The target is the chi subunit of DNA polymerase III from Alteromonadaceae, part of the bacterial DNA replication machinery. The site is formed mainly by a helix and the loops that follow it, offering aromatic rings, acidic side chains and exposed backbone.

Target sequence: MNAKFYIMSGSVSADSSELDEAACQIISRHYRNGEKVFVLANSQQHAERIDEILWRFDTAQFVPHSLSGENPQQASPVEIAWQPVNARRQTLINLASSAPNTATYYQQIIDFVPGDEAGKKQARDRYRLYRQMGIQLETLTYNDEFEDLS

The starting design is a 92-residue minibinder: SLPEQVEEKEKIFKEGVKELREIIDSIEDKEKKKELQETVDTIDDAFDDFMKELLNNYRNGGHSKEKSEYLLKKRFTPFMEALKQIREVALQ

Computed backbone of the complex, before any changes:
Amino acid sequence: MNAKFYIMSGSVSADSSELDEAACQIISRHYRNGEKVFVLANSQQHAERIDEILWRFDTAQFVPHSLSGENPQQASPVEIAWQPVNARRQTLINLASSAPNTATYYQQIIDFVPGDEAGKKQARDRYRLYRQMGIQLETLTYNDEFEDLS
Amino acid sequence: SLPEQVEEKEKIFKEGVKELREIIDSIEDKEKKKELQETVDTIDDAFDDFMKELLNNYRNGGHSKEKSEYLLKKRFTPFMEALKQIREVALQ
């Protein structure tokens, strides 16, 4: 099990639409790889923004998804919530400010280092927590050019 | 009743899917056609799954009638908008 931290441009803050859009590109990639994805947002409002982007994120590349509470019995390929759940999935995409206690339930964790100082500090705290959980860590530079070439 | 509302919305959506598939079938660009066919198939399947779960949650008491009607209204519009957007791409 591993965690990947995408390092964002210095202009991309933790609460920015650019980060939300980058996250949705990564959600879409993992879905198209055949993975079941759980997206943990920082709040209900944040989860709703991710939901909205996925509905309008290039409809030729539609990503089937659900918000927590809409399909409690069905495991949509992408589930978006603002609280950790016990449901098993291959991939956690963590957009929350803290690392969830359930992080070890996933085979893969995707996380982000935003460009703002407060967001960077929170990302370092999450990195440290994953390491304490025994999770292998790596960092990658987020690059729109590679995302477009997929 | 909710089952009747679901049946009505399914009919509207499926009619839209049928029309959209006919437009896509006429596309000469093979890669564009294949991509749009796969997208429509995915949306159609997602719609079926949503409506199935909506009715299941209503019938098993997991959601009230009011909750089920809210979710139906909330999600039907984005599904119809998705068909419209694919149609626009297909006609370019």
């Amino acid at each position: 099990m591993n965690a990947k931290f995408y390092i964002m441009s210095g202009s991309v803050s933790a609460d920015s639409s650019e980060l939300d859009e980058a996250a949705c590109q990564i959600i879409s990639r993992h879905y198209r790889n055949g993975e079941k994805v759980f997206v943990l947002a920082n709040s209900q409002q944040h989860a709703e923004r991710i939901d909205e982007i996925l509905w309008r994120f290039d409809t030729a590349q539609f990503v089937p998804h659900s918000l927590s509470g809409e399909n409690p019995q069905q495991a949509s390929p992408v589930e978006i919530a603002w609280q950790p759940v016990n449901a098993r999935r291959q991939t956690l995409i963590n957009l929350a400010s803290s690392a969830p206690n359930t992080a070890t339930y996933y085979q893969q964790i995707i996380d982000f280092v935003p460009g703002d100082e407060a967001g960077k500090k929170q990302a370092r705290d999450r990195y440290r927590l994953y390491r304490q959980m025994g999770i292998q860590l790596e960092t990658l530079t987020y690059n729109d050019e590679f995302e477009d070439l997929s | 009743s909710l089952p009747e509302q679901v049946e009505e919305k399914e009919k509207i959506f499926k009619e839209g899917v049928k029309e959209l598939r006919e437009i896509i079938d006429s596309i000469e660009d093979k890669e564009k056609k294949k991509e749009l066919q796969e997208t429509v198939d995915t949306i159609d399947d997602a719609f079926d799954d949503f409506m199935k779960e909506l009715l299941n949650n209503y019938r098993n008491g997991g959601h009230s009638k009011e909750k089920s009607e809210y979710l139906l209204k909330k999600r039907f519009t984005p599904f119809m908008e998705a068909l419209k957007q694919i149609r626009e791409v297909a006609l370019q």

Every structure here is a computed model, and every verdict on binding is a prediction drawn from it.

At the start, the binder's second helix lies along the target's loops, from Ala60 to Gln74, while its third helix meets target Asp51, Trp55 and Glu70. Each round makes one change to the reference, the best design so far. Residues belong to the binder unless identified as the target's.

Binding is first evaluated for Thr39→Ile, which is predicted to hurt it badly. Thr39, in the second helix, rests against target Ala60, and with isoleucine the model finds no reliable placement for the binder. Both side chains branch near the backbone, so the likely trouble is the lost hydroxyl or the added bulk.

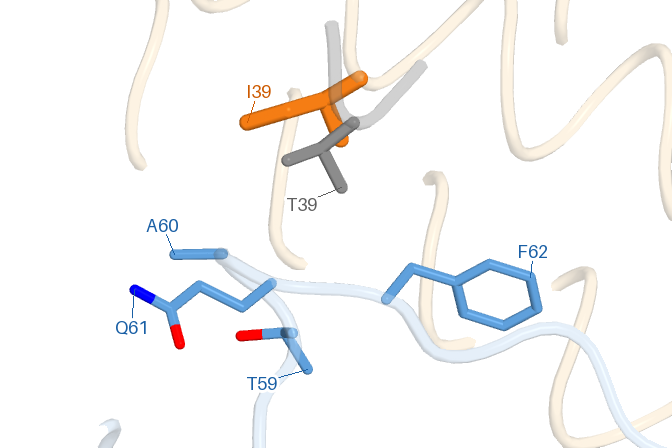
Thr39→Ile beside target Ala60, Gln61 and Phe62, with the old side chain in gray, the new in orange and target residues in blue. Each close-up shows one of several predicted models, with close polar atoms joined by dashes; the text goes by what most predictions agree on, which may be fewer bonds.

If Ile86→Leu is tested, it should come out level with the reference. Ile86, in the third helix, has no steady partner, and leucine only grazes target Phe57 and Thr59. Reshaping this hydrophobic side chain seems to matter little, so isoleucine stays.

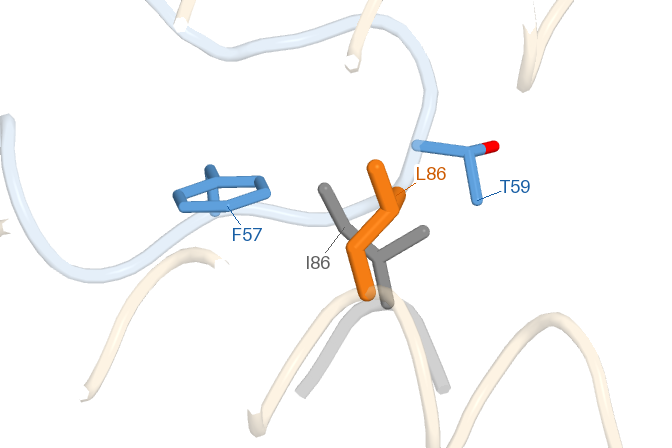
Ile86→Leu near target Phe57 and Thr59.

Glu53→Asn is evaluated for its effect on binding, and the prediction is favorable. Both residues sit against target Asn71 and Gln74 from the second helix, while Ile86 gains contact with target Thr59. A shorter, neutral amide may suit this polar loop better than a negative charge, especially as the loop also carries target Glu70. Asn53 is carried forward.

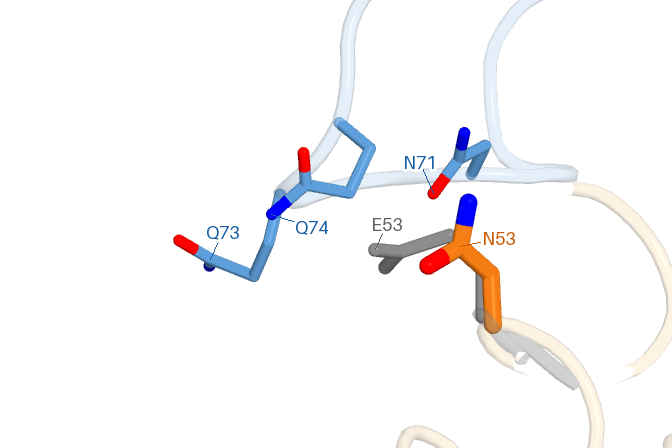
Glu53→Asn with target Asn71, Gln73 and Gln74.

Let's talk about Arg75→Asp. It is predicted to weaken binding severely. From the third helix, Arg75 forms salt bridges with target Asp51 and Glu70, whereas the variant has no dependable bound arrangement. Aspartate is much shorter and opposite in charge, so it probably replaces attraction with repulsion.

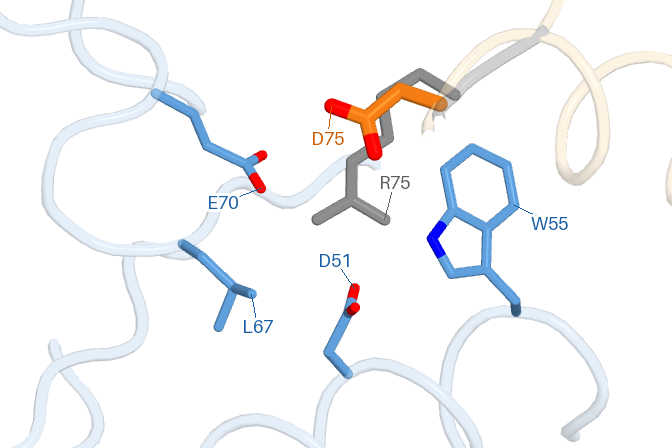
Arg75→Asp, overlaid on the reference pose, with target Asp51, Trp55, Leu67 and Glu70.

Binding is next evaluated for Leu36→Ile, which neither helps nor hurts in the model. Neither residue holds a steady contact from this second-helix position. Elsewhere, Ala82 and Ile86 meet target Phe57 while Gln85 and Ile86 leave target Thr59, shifts that may cancel. Leucine stays.

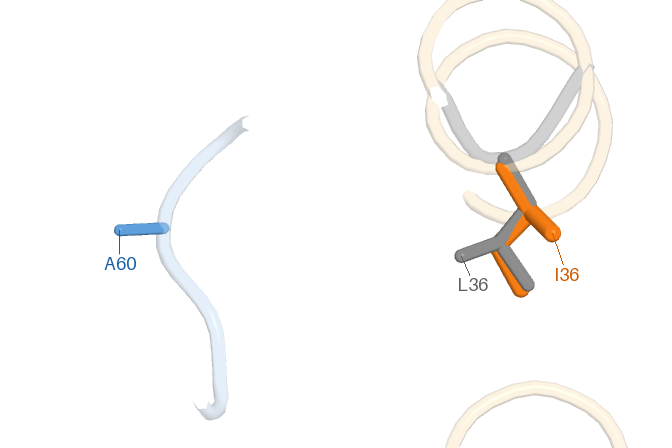
Leu36→Ile near target Ala60.

Put to the test, Lys67→Leu is expected to fall behind the reference. Lys67, in the third helix, only brushes target Gly69. Leucine makes no lasting contact, and Ile86 loses target Thr59. These small differences do not clearly explain the result.

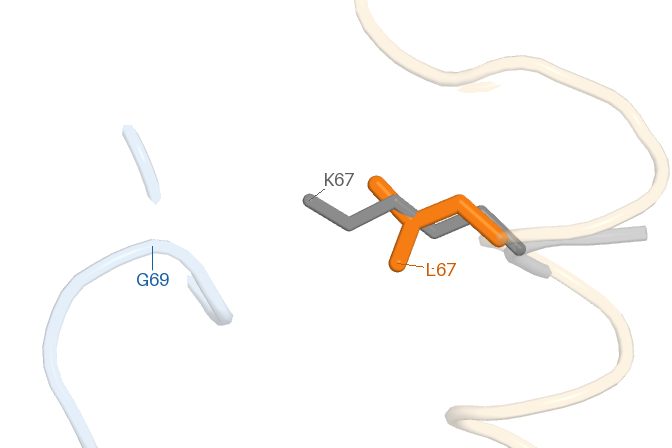
Lys67→Leu near target Gly69.

For Gln85→Glu, the computed call is strongly unfavorable. Gln85, in the third helix, leans on target Thr59, while glutamate only skims target Phe57 and Thr59. The two side chains have nearly the same shape, which points to charge: an acid may be unwelcome beside the loop carrying target Asp58.

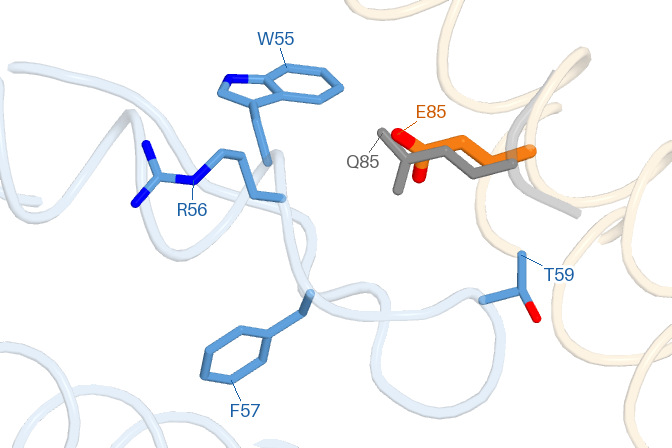
Gln85→Glu with target Trp55, Arg56, Phe57 and Thr59.

Consider Phe79→Leu. It sharply reduces predicted binding. Phe79, in the third helix, presses against target Trp55, and with leucine the binder cannot be placed with confidence. Hydrophobicity alone appears insufficient here, and the reach and flat face of a ring probably matter.

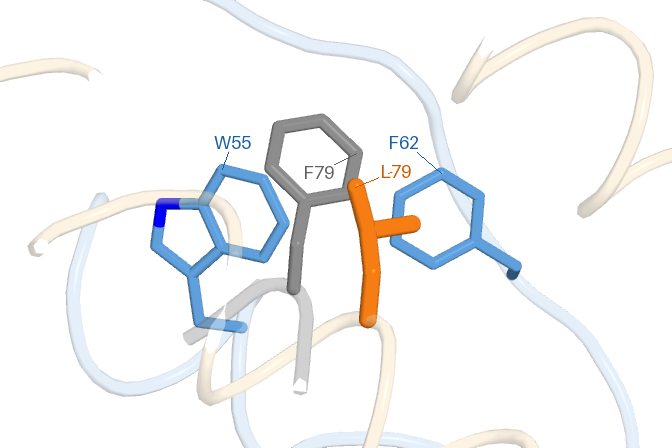
Phe79→Leu beside target Trp55 and Phe62.

Binding is also evaluated for Phe79→Trp, which is predicted to hurt it. Tryptophan keeps the contact with target Trp55 and reaches target Phe62, and His63 gains a hydrogen bond to the backbone of target Gly69. However, Lys74 loses its salt bridge to target Glu70, Asn53 leaves target Gln74, and Gln85 trades target Thr59 for Phe57. The larger ring seems to fit only by unsettling other contacts, so phenylalanine stays.

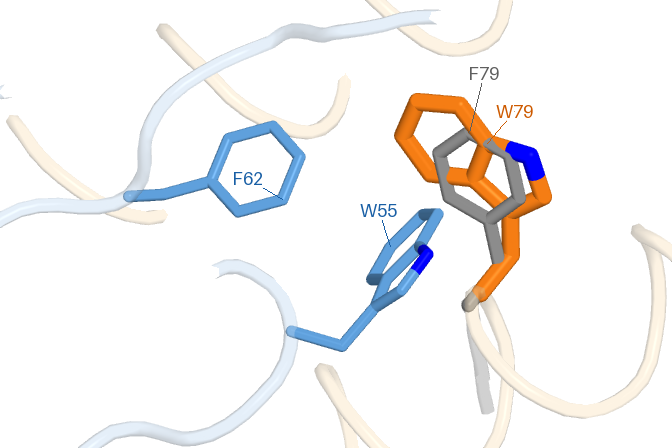
Phe79→Trp beside target Trp55 and Phe62.

If Ala82→Lys is tested, it should come out far ahead of the reference. Ala82, in the third helix, makes no steady contact. Lysine hydrogen-bonds to the backbone of target Trp55, Asp58 and Gln61 and lies against target Phe62. Its ammonium group can donate to several carbonyl oxygens while its carbon chain covers the ring, which plausibly explains the gain.

Elsewhere, Leu36 meets target Ala60, Thr39 meets target Gln61, and Gln85 bonds to the backbone of target Arg56, although Ile86 leaves target Thr59. Lys82 joins Asn53 in the reference.

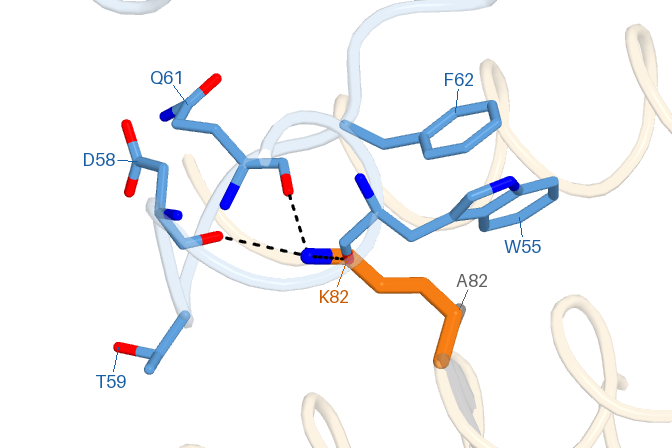
Ala82→Lys among target Trp55, Asp58, Gln61 and Phe62.

Asn60→Lys is assessed for its effect on binding, and the prediction is neutral. Asn60, late in the second helix, has no steady partner, and lysine scarcely reaches target Gln73. Asn53 gains a hydrogen bond to target Asn71, but the new charge probably remains mostly in water. The change is not kept.

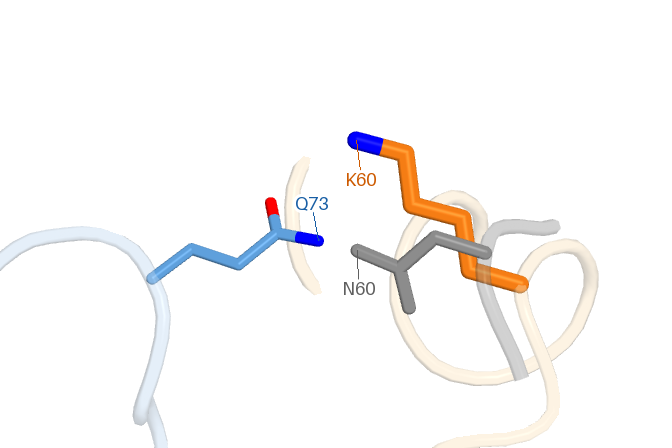
Asn60→Lys near target Gln73.

Now take Arg75→Phe. It greatly weakens modelled binding. Phenylalanine cannot form arginine's salt bridges to target Asp51 and Glu70, and no convincing complex emerges. Since an acid and a neutral ring both fare poorly, this position appears to need a long, positively charged side chain.

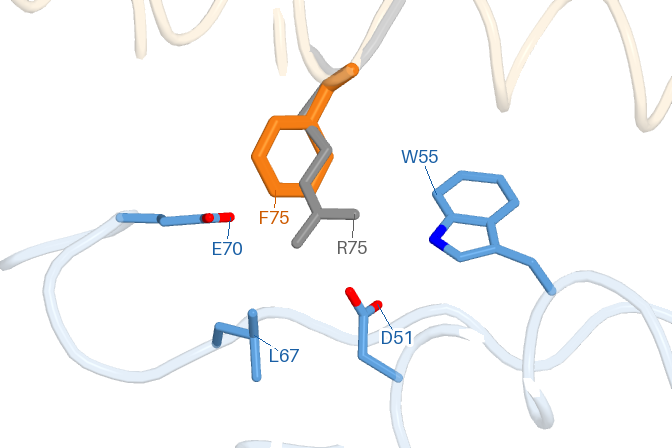
Arg75→Phe, overlaid on the reference pose, with target Asp51, Trp55, Leu67 and Glu70.

Binding is evaluated for Glu35→Gly, which leaves the prediction about the same. Glycine gives up a hydrogen bond from the second helix to target Gln61, while Asn57 gains one to target Gln73. Either these offset each other, or competition from water makes the original bond worth little. Glu35 stays.

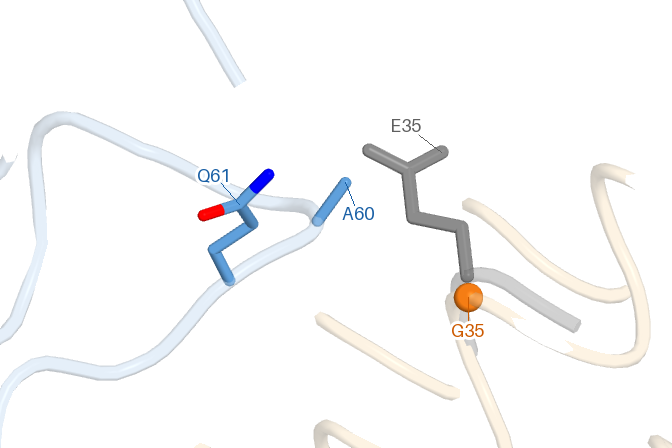
Glu35→Gly near target Ala60 and Gln61.

If tested, Thr39→Trp is expected to land far behind the reference. Thr39 now hydrogen-bonds to the backbone of target Ala60 and nestles against target Ala60 and Gln61. Tryptophan touches target Thr59 and Ala60 but lacks that bond. Glu35, Leu36 and Lys74 also lose their respective holds on target Gln61, Ala60 and Glu70, suggesting that the bulky ring pushes the binder out of position.

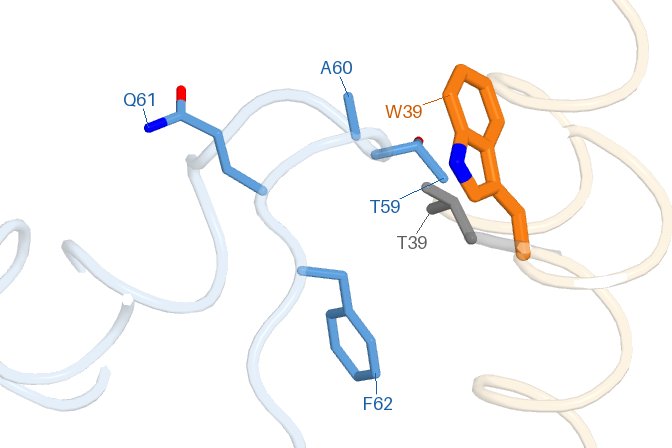
Thr39→Trp with target Thr59, Ala60, Gln61 and Phe62.

Pro78→Ser is evaluated, and the computed call is favorable. Both residues rest against target Trp55, while His63, in the binder's loop, gains a bond to the backbone of target Gly69 and contact with target Glu70. Proline lacks the backbone hydrogen that helical bonding requires, so serine may let the third helix settle more naturally. Ser78 is carried forward.

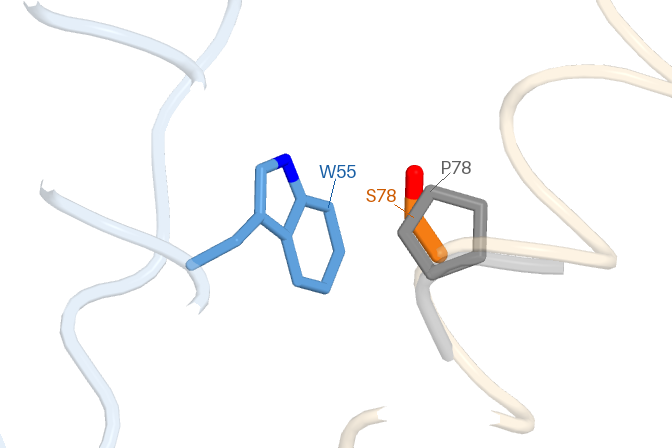
Pro78→Ser beside target Trp55.

Let's look at Thr39→Ser. It lowers predicted binding. Serine keeps the bond to the backbone of target Ala60 but no longer touches target Gln61, and Ile86 loses its contact with target Ala60. New contacts from Glu35, Asn57 and Gln85 apparently do not compensate. Alongside the larger losses with isoleucine and tryptophan, this suggests that a small hydroxyl-bearing residue matters most, with threonine's methyl completing the fit.

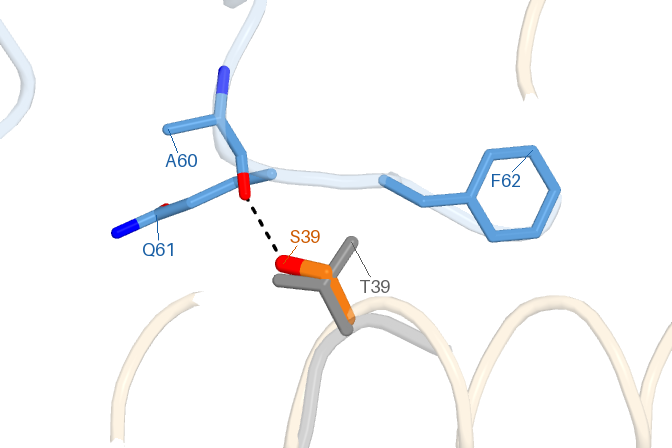
Thr39→Ser with target Ala60, Gln61 and Phe62.

Binding is evaluated for Leu71→Lys, which is predicted to hurt it. Leu71, in the third helix, lies against target Glu70, and lysine turns that contact into a salt bridge. But Lys74 loses its own bridge to that acid, and His63 lets go of target Gly69 and Glu70. Although Asn53 and Asn57 gain loop contacts, the new charge seems to displace existing partners at a net cost.

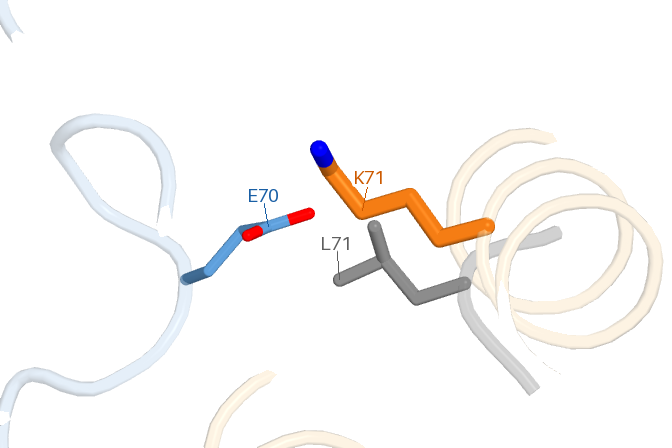
Leu71→Lys beside target Glu70.

The best design overall carries Glu53→Asn, Pro78→Ser and Ala82→Lys. It has a confidently modelled interface and is predicted to bind far better than the start.

Final sequence: SLPEQVEEKEKIFKEGVKELREIIDSIEDKEKKKELQETVDTIDDAFDDFMKNLLNNYRNGGHSKEKSEYLLKKRFTSFMEKLKQIREVALQ

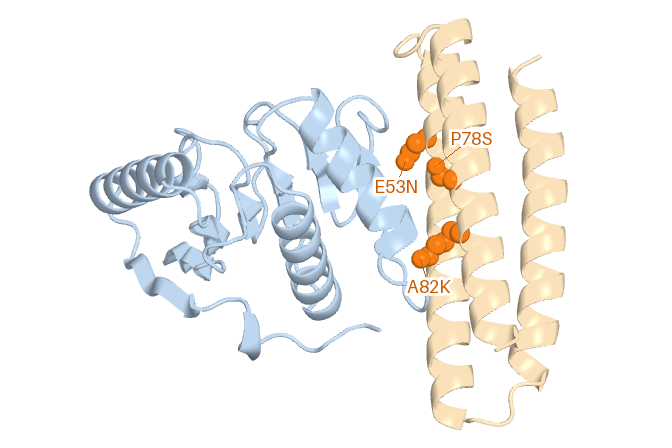
The final complex, with the target in pale blue, the binder in pale orange and the side chains that differ from the start as orange spheres.

Against this target, the predictions favor long, positive side chains where they have specific partners: Arg75 between target Asp51 and Glu70, and Lys82 at the backbone of target Trp55, Asp58 and Gln61. Beside target Trp55, they prefer phenylalanine at binder position 79 and serine over proline at 78. They also favor threonine at 39, bonded to the backbone of target Ala60, and neutral amides at 53 and 85. Thr42, Ile43 and Ala46 cover target Phe62, and Lys74 pairs with target Glu70, though no round varies them.

The predictions argue against acids at binder positions 53, 75 and 85, hydrophobic replacements at 39, 67 and 75, leucine or tryptophan at 79, and a lysine at 71 that may compete for an acid already paired. Positions 35, 36, 60 and 86 tolerate the changes tried, with no predicted gain.